Interviewer: The target is a restriction endonuclease type IV Mrr domain-containing protein from a Candidatus Bathyarchaeota archaeon: MISKEESPETPRELEEDLRKIIADMLSIFRFQIEISKEIQGRSGIMHEVDIVAEKKDDHSPTRLLIKCKSLMEETFLRLDEVLCFWAQLFDASADRGVIVTTCKVSEPAIKFAEHHQILILTARRPTELRYKILESELFQPKMN

The starting nanobody, numbered sequentially along its chain, is: EVQLVESGGGLVQAGGSLRLSCVASGITISDSVLAWYRQPPGNERDWVATIYKDEKFYADSVKGRFTVSRDNAKNTLYLQMNSLEPEDTATYYCWDAWNKIWGQGTLVTVSS

Predicted structure:
């Protein structure tokens, strides 16, 4: 009766599901996607990134770095995770960062991310992520 | 030359229905990522629904009441709106993500 797909998912399995979903959505919107890439920062240090997404328009390229994170139940995504990602964004010359997580996010982490325009997408289950992405500012065109 | 033109807006009583149309000219919308957005008076533009191929996505606030669809032969995107509420009052816009073009908007007013 119970299949492998009905078994409880580990944090690693949830992260893989999040990664696949956001990569698919970005590809649909014509971003070029690279998964689990090391990129060299301006400091010379190599950064491991879950997804690098680039979209080159007539005007200028847009480079997004995406971090997918899932933790044990009742664990919060804390400020230190956001601080580390923020430093990666600066060193890697990214235009914007996105954190995708199944976790609740601590208030300090939310506040810091909002101030620095890091988008946090929270989806309790990976199946909800598509809706969260479409609701988000990630694909909303700017008003002119 | 290239444009999206919405129509079908108007005044309707709460509980009523409207069907919005978005006709494309100068471009083909058959394979694109198409969406409806709405801007309530004095507020920012909110996402309503998206269609890509056979996949359809809806905001929580409209799920079960609104249906997005398209007719490739007519190069037209539709939004069927049922069980309308006063909170649905807004200017509705269609958006073609691949061609990066907005429609002009059509006003929907739902009276209580």
């Amino acid at each position: 009766m119970i299949s492998k797909e009905e078994s409880p998912e580990t944090p690693r399995e949830l992260e893989e599901d999040l990664r696949k979903i956001i990569a698919d959505m970005l590809s649909i919107f014509r971003f070029q996607i690279e998964i689990s890439k090391e990129i060299q920062g301006r400091s010379g240090i190599m950064h491991e990134v879950d997804i690098v997404a680039e979209k080159k328009d007539d005007h200028s390229p847009t480079r997004l770095l995406i971090k997918c994170k899932s933790l044990m139940e009742e664990t919060f995504l804390r400020l230190d995770e956001v601080l580390c990602f923020w430093a990666q964004l600066f060193d890697a010359s990214a235009d914007r960062g996105v954190i995708v997580t199944t976790c609740k996010v601590s208030e300090p982490a939310i506040k810091f991310a909002e101030h620095h325009q890091i988008l946090i997408l929270t989806a309790r289950r990976p199946t909800e992520l598509r809706y969260k992405i479409l609701e988000s500012e990630l694909f909303q065109p700017k008003m002119n | 030359e290239v444009q999206l033109v919405e129509s079908g807006g108007g005044l309707v009583q709460a509980g009523g229905s409207l069907r919005l149309s978005c006709v494309a000219s100068g471009i083909t919308i058959s394979d694109s990522v198409l969406a409806w957005y709405r801007q309530p008076p004095g507020n920012e533009r909110d996402w309503v629904a998206t269609i890509y191929k056979d996949e359809k996505f809806y905001a929580d606030s409209v799920k079960g009441r609104f249906t997005v669809s398209r007719d490739n032969a007519k190069n037209t995107l539709y939004l069927q709106m049922n069980s309308l509420e006063p909170e649905d009052t807004a200017t509705y816009y269609c958006w073609d993500a691949w061609n990066k073009i907005w429609g002009q908007g059509t006003l929907v007013t739902v009276s209580s």

Designer: All structures here are models, and the effects on binding are estimates that no experiment has tested.

Interviewer: The first candidate carries F57Y in the binder's CDR2 and W98Y in CDR3. The starting model is too uncertain to say what either old residue touches. What happens?

Designer: Predicted binding is greatly improved, and this becomes the parent sequence. Y57 rests against the target's R130, Y131 and L134, while Y98 lies against target R30 and hydrogen-bonds to the backbone of I28. Tyrosine combines a packing surface with a polar tip, which may suit these partly polar patches, though neither mutation can take the credit alone.

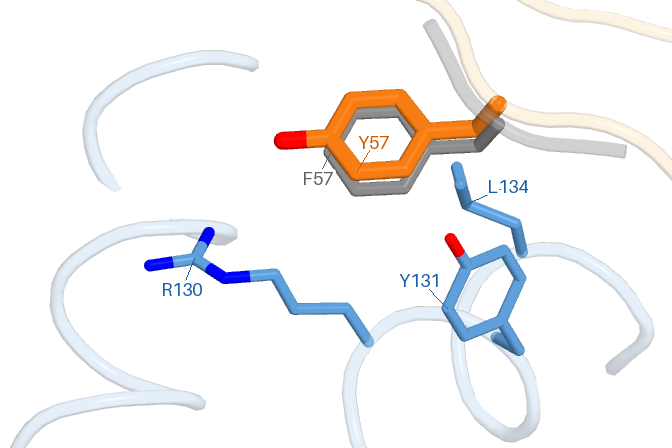
F57Y beside target R130, Y131 and L134, with the old side chain gray, the new one orange and target residues blue. Dashes in these pictures mark polar contacts in a single prediction; the text goes by what most predictions agree on, which may be fewer bonds.

Interviewer: Next is Y52L, in CDR2, where the tyrosine leans on target I28.

Designer: The predicted effect is strongly negative, and the model no longer places the binder reliably. The ring may help seat this parent, but there are no dependable contacts to confirm that.

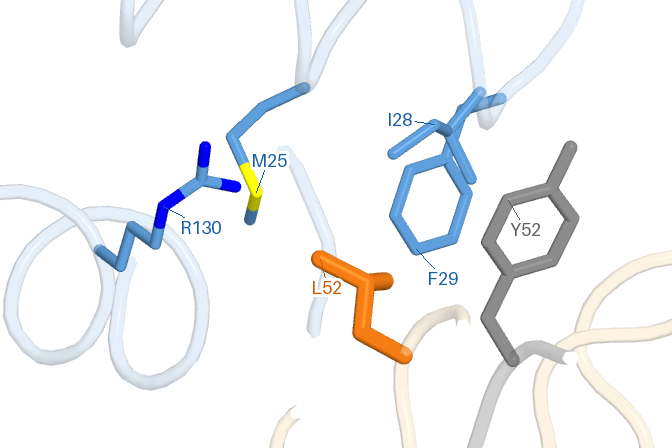
Y52L with target M25, I28, F29 and R130.

Interviewer: What about Y52F/E55M/W95L? Binder Y52 meets target I28, E55 only grazes it, and W95 in CDR3 covers target F29 and P141.

Designer: The modelled interaction gets weaker, and the binder shifts. F52 still meets I28, M55 finds no lasting partner, and L95 keeps only P141. Binder V33 also leaves I28. Lost packing may outweigh the easing of a like-charge approach between binder D60 and target E135, but I can't blame any one mutation.

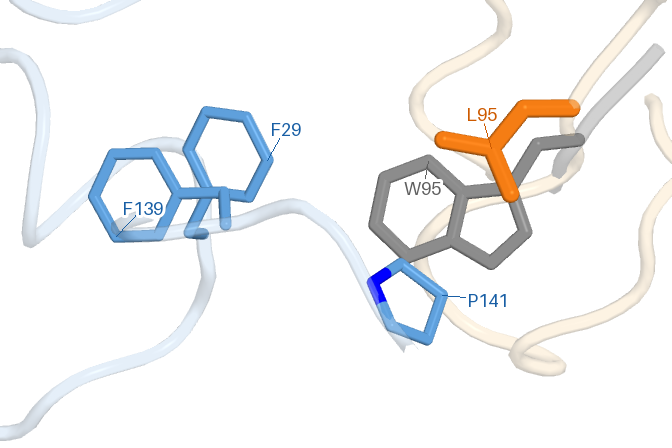
W95L with target F29, F139 and P141.

Interviewer: Y98D puts an acid in place of the ring that touches target R30 and bonds to the I28 backbone. How does it fare?

Designer: It is predicted to destabilize the complex severely, leaving no trustworthy arrangement. Aspartate might seem a natural partner for arginine, but it is probably too short to reproduce tyrosine's packing and hydrogen bond.

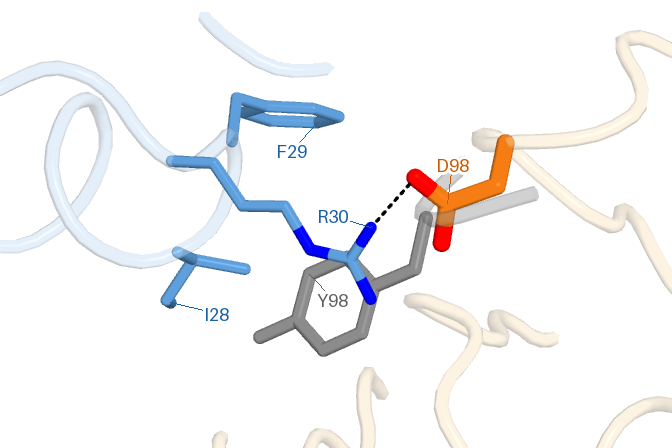
Y98D with target I28, F29 and R30.

Interviewer: And T50R? That CDR2 threonine sits against target L134.

Designer: A large predicted loss, with the binder's position again unresolved. A long, charged side chain is probably hard to accommodate against a hydrophobic leucine.

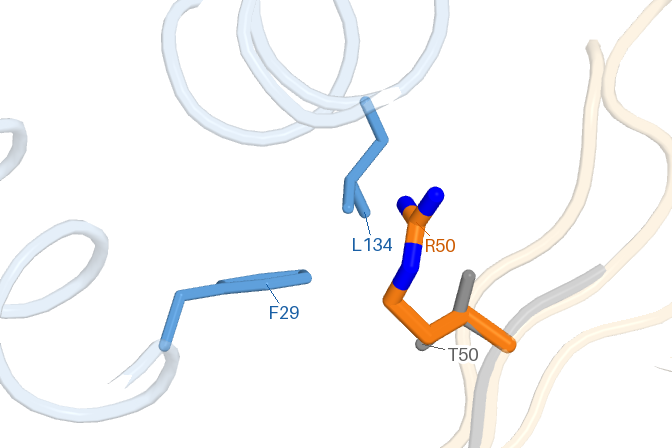
T50R laid onto the parent's pose, with target F29 and L134.

Interviewer: Now Y52L/Y58F, both in CDR2. Binder Y52 contacts target I28, and Y58 just brushes target Y131.

Designer: Predicted binding is sharply reduced, and no convincing complex emerges. Y52L alone does the same to this parent, so we learn little about Y58F.

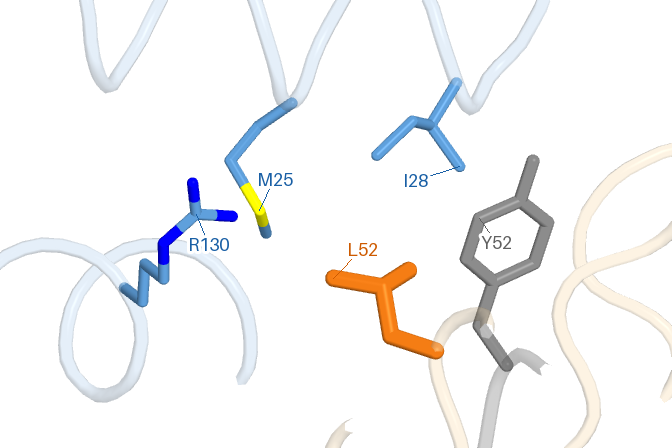
Y52L with target M25, I28 and R130.

Interviewer: W95T replaces the big CDR3 ring lying on target F29 and P141 with a small side chain. What follows?

Designer: The predicted effect is positive, and W95T is carried forward. T95 hardly reaches P141, and binder V33 loses target I28. However, the binder's framework W102 now lies against target Q140 and hydrogen-bonds to the backbone of P141. Removing bulk may let this target loop settle against W102, though the earlier candidate containing L95 shows no such gain.

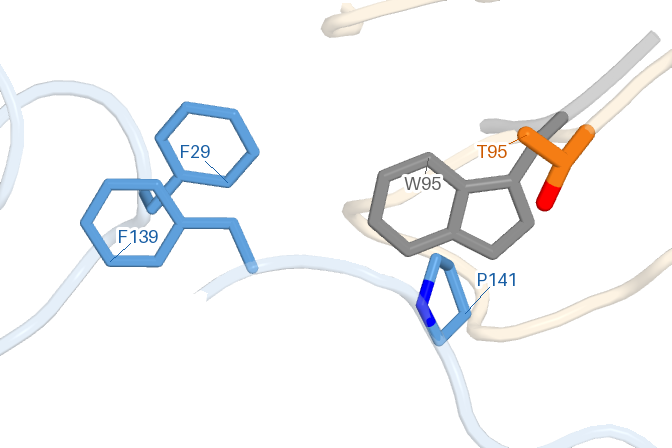
W95T with target F29, F139 and P141.

Interviewer: Nearby in CDR3, A97 touches target F29. What does A97Y do?

Designer: It is predicted to stabilize the complex, so it joins the parent sequence. Y97 keeps F29, reaches the target's K55, F139 and P141, and hydrogen-bonds to K55. The ring seems to fill a largely hydrophobic space that alanine leaves open.

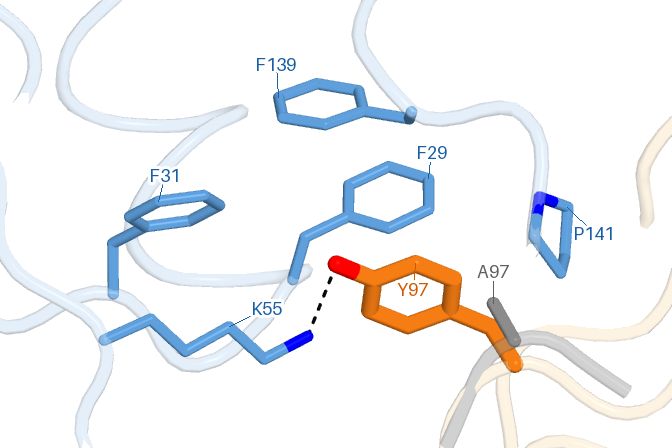
A97Y with target F29, F31, K55, F139 and P141.

Interviewer: In CDR1, V33 also rests on target F29. How about V33P?

Designer: Predicted binding is essentially unchanged, and the parent keeps valine. Proline meets the same F29, so one small nonpolar side chain apparently substitutes for another.

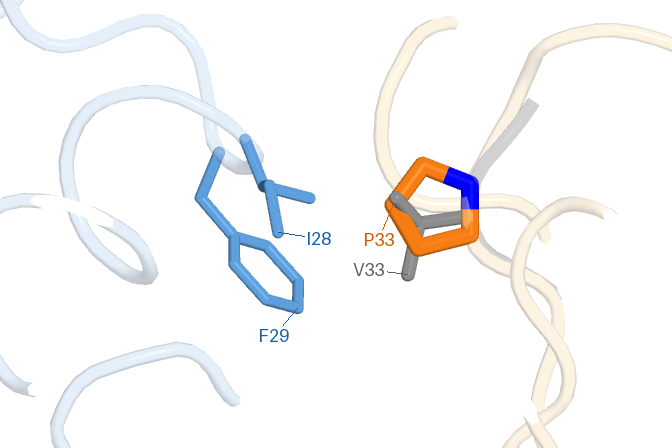
V33P with target I28 and F29.

Interviewer: Y98M swaps the tyrosine on target R30 and the I28 backbone for a flexible, nonpolar chain.

Designer: The modelled interaction gets much weaker. M98 touches target I28, F29 and R30, but the hydrogen bond is gone. Binder T95 also loses target P141, and W102 loses a hydrogen bond to the target's K142 backbone. Nonpolar contact alone seems unable to hold CDR3 as tyrosine does.

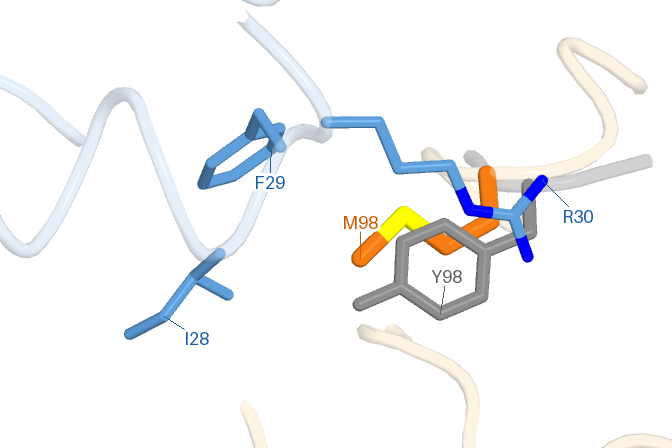
Y98M with target I28, F29 and R30.

Interviewer: Consider V33Y/Y97W/K100T. Binder V33 touches target F29, and Y97 spans F29, K55, F139 and P141. K100, in CDR3, forms a salt bridge with target D58 while sitting near the like-charged K55.

Designer: That brings a large predicted loss and no reliable binding geometry. Two enlarged side chains may crowd F29, and threonine cannot form the salt bridge, but these effects can't be separated.

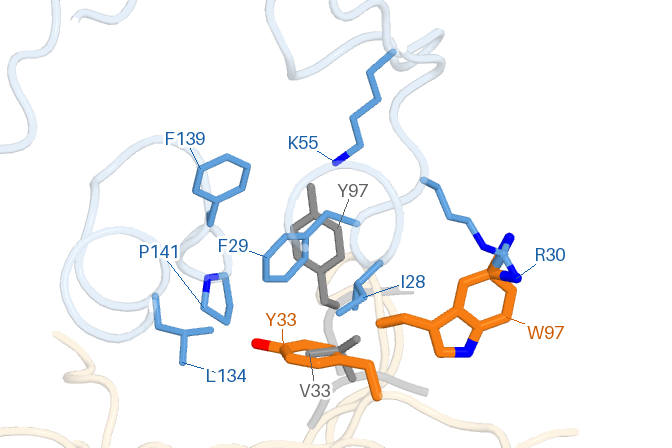
Y97W and V33Y with target I28, F29, R30, K55, L134, F139 and P141.

Interviewer: What of T95H/Y97R? Binder T95 contacts target P141, beside the site Y97 fills among F29, K55, F139 and P141.

Designer: The pair is predicted to destabilize the complex greatly, and the docking becomes uncertain. Arginine would bring positive charge into a hydrophobic site next to K55, while histidine restores bulk at 95. Either could contribute.

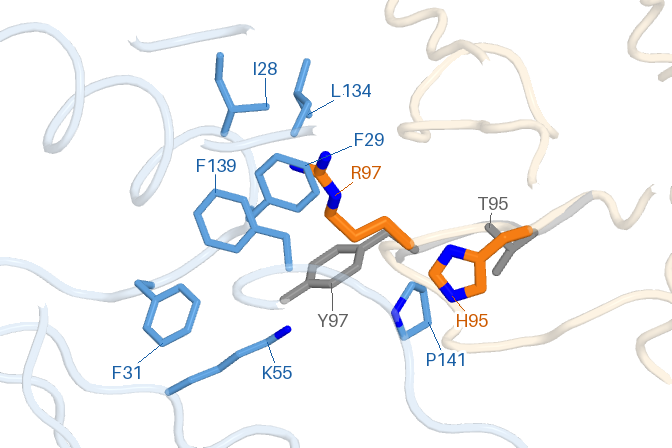
Y97R and T95H laid onto the parent's pose, with target I28, F29, F31, K55, L134, F139 and P141.

Interviewer: Y52L comes up again, now in the parent with T95 and Y97. The tyrosine still leans on target I28.

Designer: This time the predicted effect is about neutral, and the parent stays. L52 packs against target M25 and I28, while binder T95 slips off P141. Perhaps the revised CDR3 anchors the binder well enough to make the ring at 52 dispensable. A mutation's cost can depend on the rest of the interface.

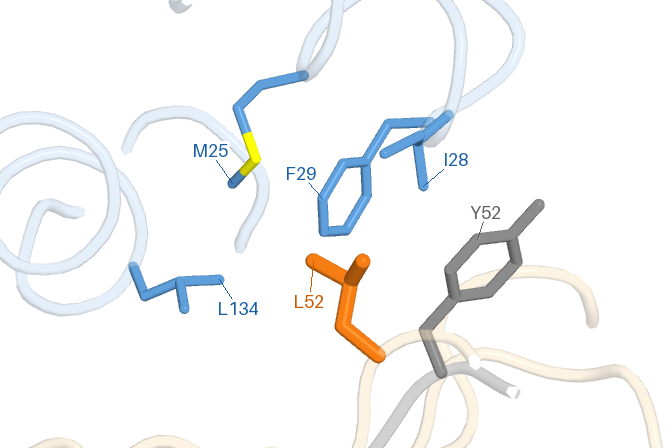
Y52L with target M25, I28, F29 and L134.

Interviewer: And K53E/Y98D? Binder K53, in CDR2, has no consistent partner, while Y98 holds target R30 and the I28 backbone.

Designer: Predicted binding is greatly reduced. E53 finds no partner either. D98 does form a salt bridge with R30, and binder V33 gains target I28, but the backbone hydrogen bond disappears. K53E may contribute, yet the result fits the earlier Y98D in suggesting that a charge pair cannot replace this tyrosine.

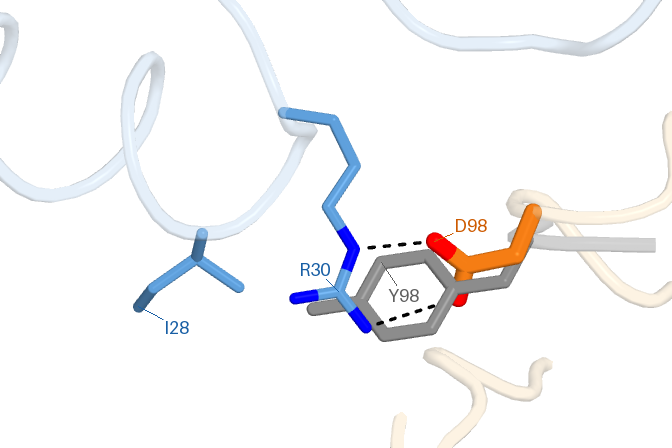
Y98D with target I28 and R30.

Interviewer: Next is V33F/Y52W/Y97Q. Binder V33 meets target F29, Y52 meets I28, and Y97 contacts F29, K55, F139 and P141.

Designer: The predicted effect is strongly negative. F33 spreads over target I28, F29 and L134, and W52 stays on I28. Q97 keeps only F29 and P141, and binder T95 loses P141. Giving up the ring at 97 is a plausible cause, though the added bulk elsewhere could matter too.

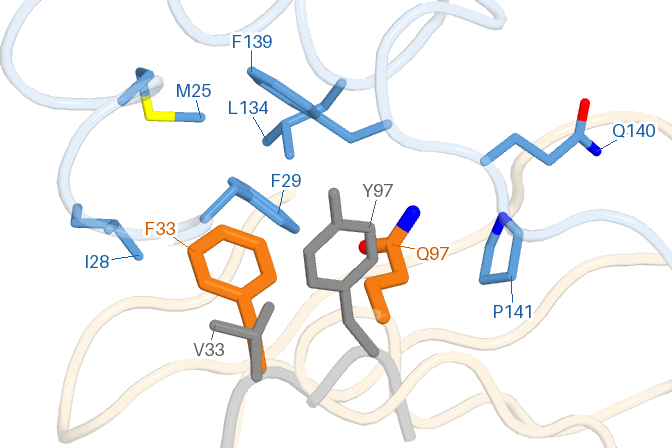
Y97Q and V33F with target M25, I28, F29, L134, F139, Q140 and P141.

Interviewer: Y97F/Y98F removes just two hydroxyls, from the tyrosines that hydrogen-bond to target K55 and the I28 backbone, respectively. Does that matter?

Designer: The modelled interaction gets far weaker. F97 still packs against target F29, F139 and P141, and F98 against F29 and R30, but both hydrogen bonds vanish, as does binder T95's contact with P141. At least one hydroxyl appears important, and the other substitutions at 98 make that position a likely contributor.

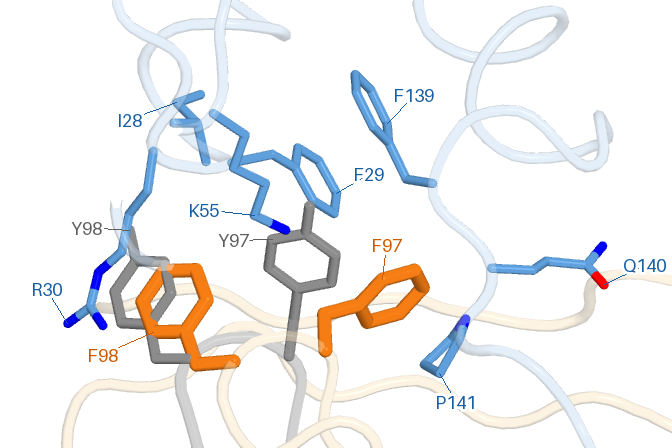
Y97F and Y98F with target I28, F29, R30, K55, F139, Q140 and P141.

Interviewer: How about V33L/K100Q? Binder V33 touches target F29, and K100 pairs with target D58 close to K55.

Designer: Predicted binding hardly moves, so neither mutation is kept. L33 reaches target I28 as well as F29, and Q100 lies against P141. Losing the salt bridge may be offset by the new packing and by relief of the repulsion from K55.

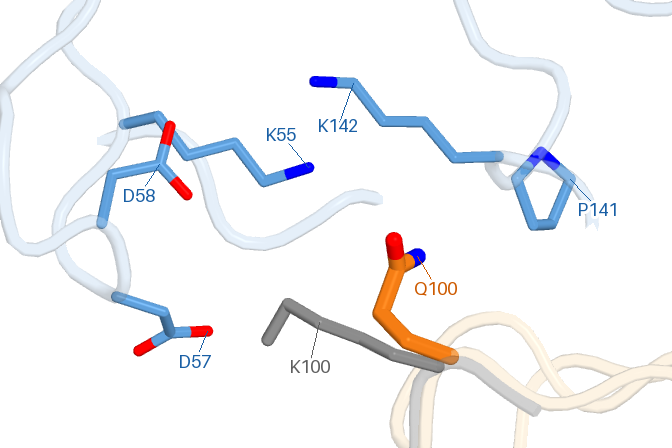
K100Q with target K55, D57, D58, P141 and K142.

Interviewer: Then V33P/T50F/Y58D. Binder V33 rests on target F29, T50 on L134, and Y58 skims Y131.

Designer: This gives a predicted gain, and all three are carried forward. F50 contacts both target F29 and L134, P33 moves to I28, and the binder's D58 still only skims Y131. Binder E55 comes near the like-charged target D24. A ring bridging two hydrophobic residues is an attractive explanation, especially as V33P alone is neutral, but no candidate isolates T50F.

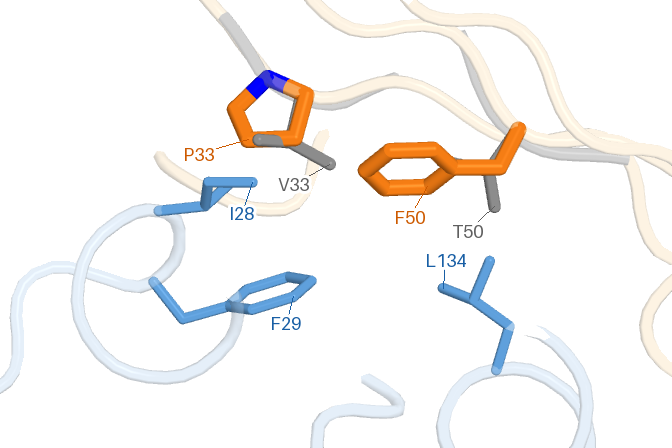
V33P and T50F with target I28, F29 and L134.

Interviewer: Which design comes out best overall?

Designer: That last one, with V33P/T50F/F57Y/Y58D/W95T/A97Y/W98Y relative to the start. Its predicted binding is greatly improved and its interface is confidently modelled. The sequence is: EVQLVESGGGLVQAGGSLRLSCVASGITISDSPLAWYRQPPGNERDWVAFIYKDEKYDADSVKGRFTVSRDNAKNTLYLQMNSLEPEDTATYYCTDYYNKIWGQGTLVTVSS

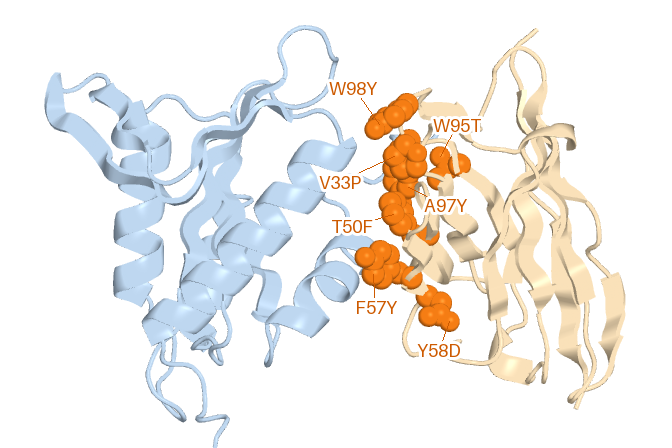
The final complex, with the target pale blue, the binder pale orange and side chains that differ from the start as orange spheres.

Interviewer: So what does this target want from a binder?

Designer: The predictions favor aromatic cover over its hydrophobic residues, backed by hydrogen bonds to its backbone. Binder Y98 has the clearest support, packing on target R30 and bonding to I28. Binder Y97 fills the space among target F29, F139 and P141, although its K55 bond is absent from the final model. A small residue at binder 95 is favored, apparently letting W102 lie along target Q140, P141 and M143 and bond to the backbone of P141 and K142.

On the target's helices, the models favor F50 across F29 and L134, Y57 against R130, Y131 and L134, and framework W47 against Y131, L134 and E135. Binder position 33 accepts modest nonpolar side chains, 52 tolerates leucine only in the later parent, and the salt bridge from 100 appears replaceable.

The predictions argue against arginine at 50, aspartate or methionine at 98, and removing both hydroxyls at 97 and 98. Large rings at 33 and replacements for Y97 also accompany predicted losses, though only in combinations.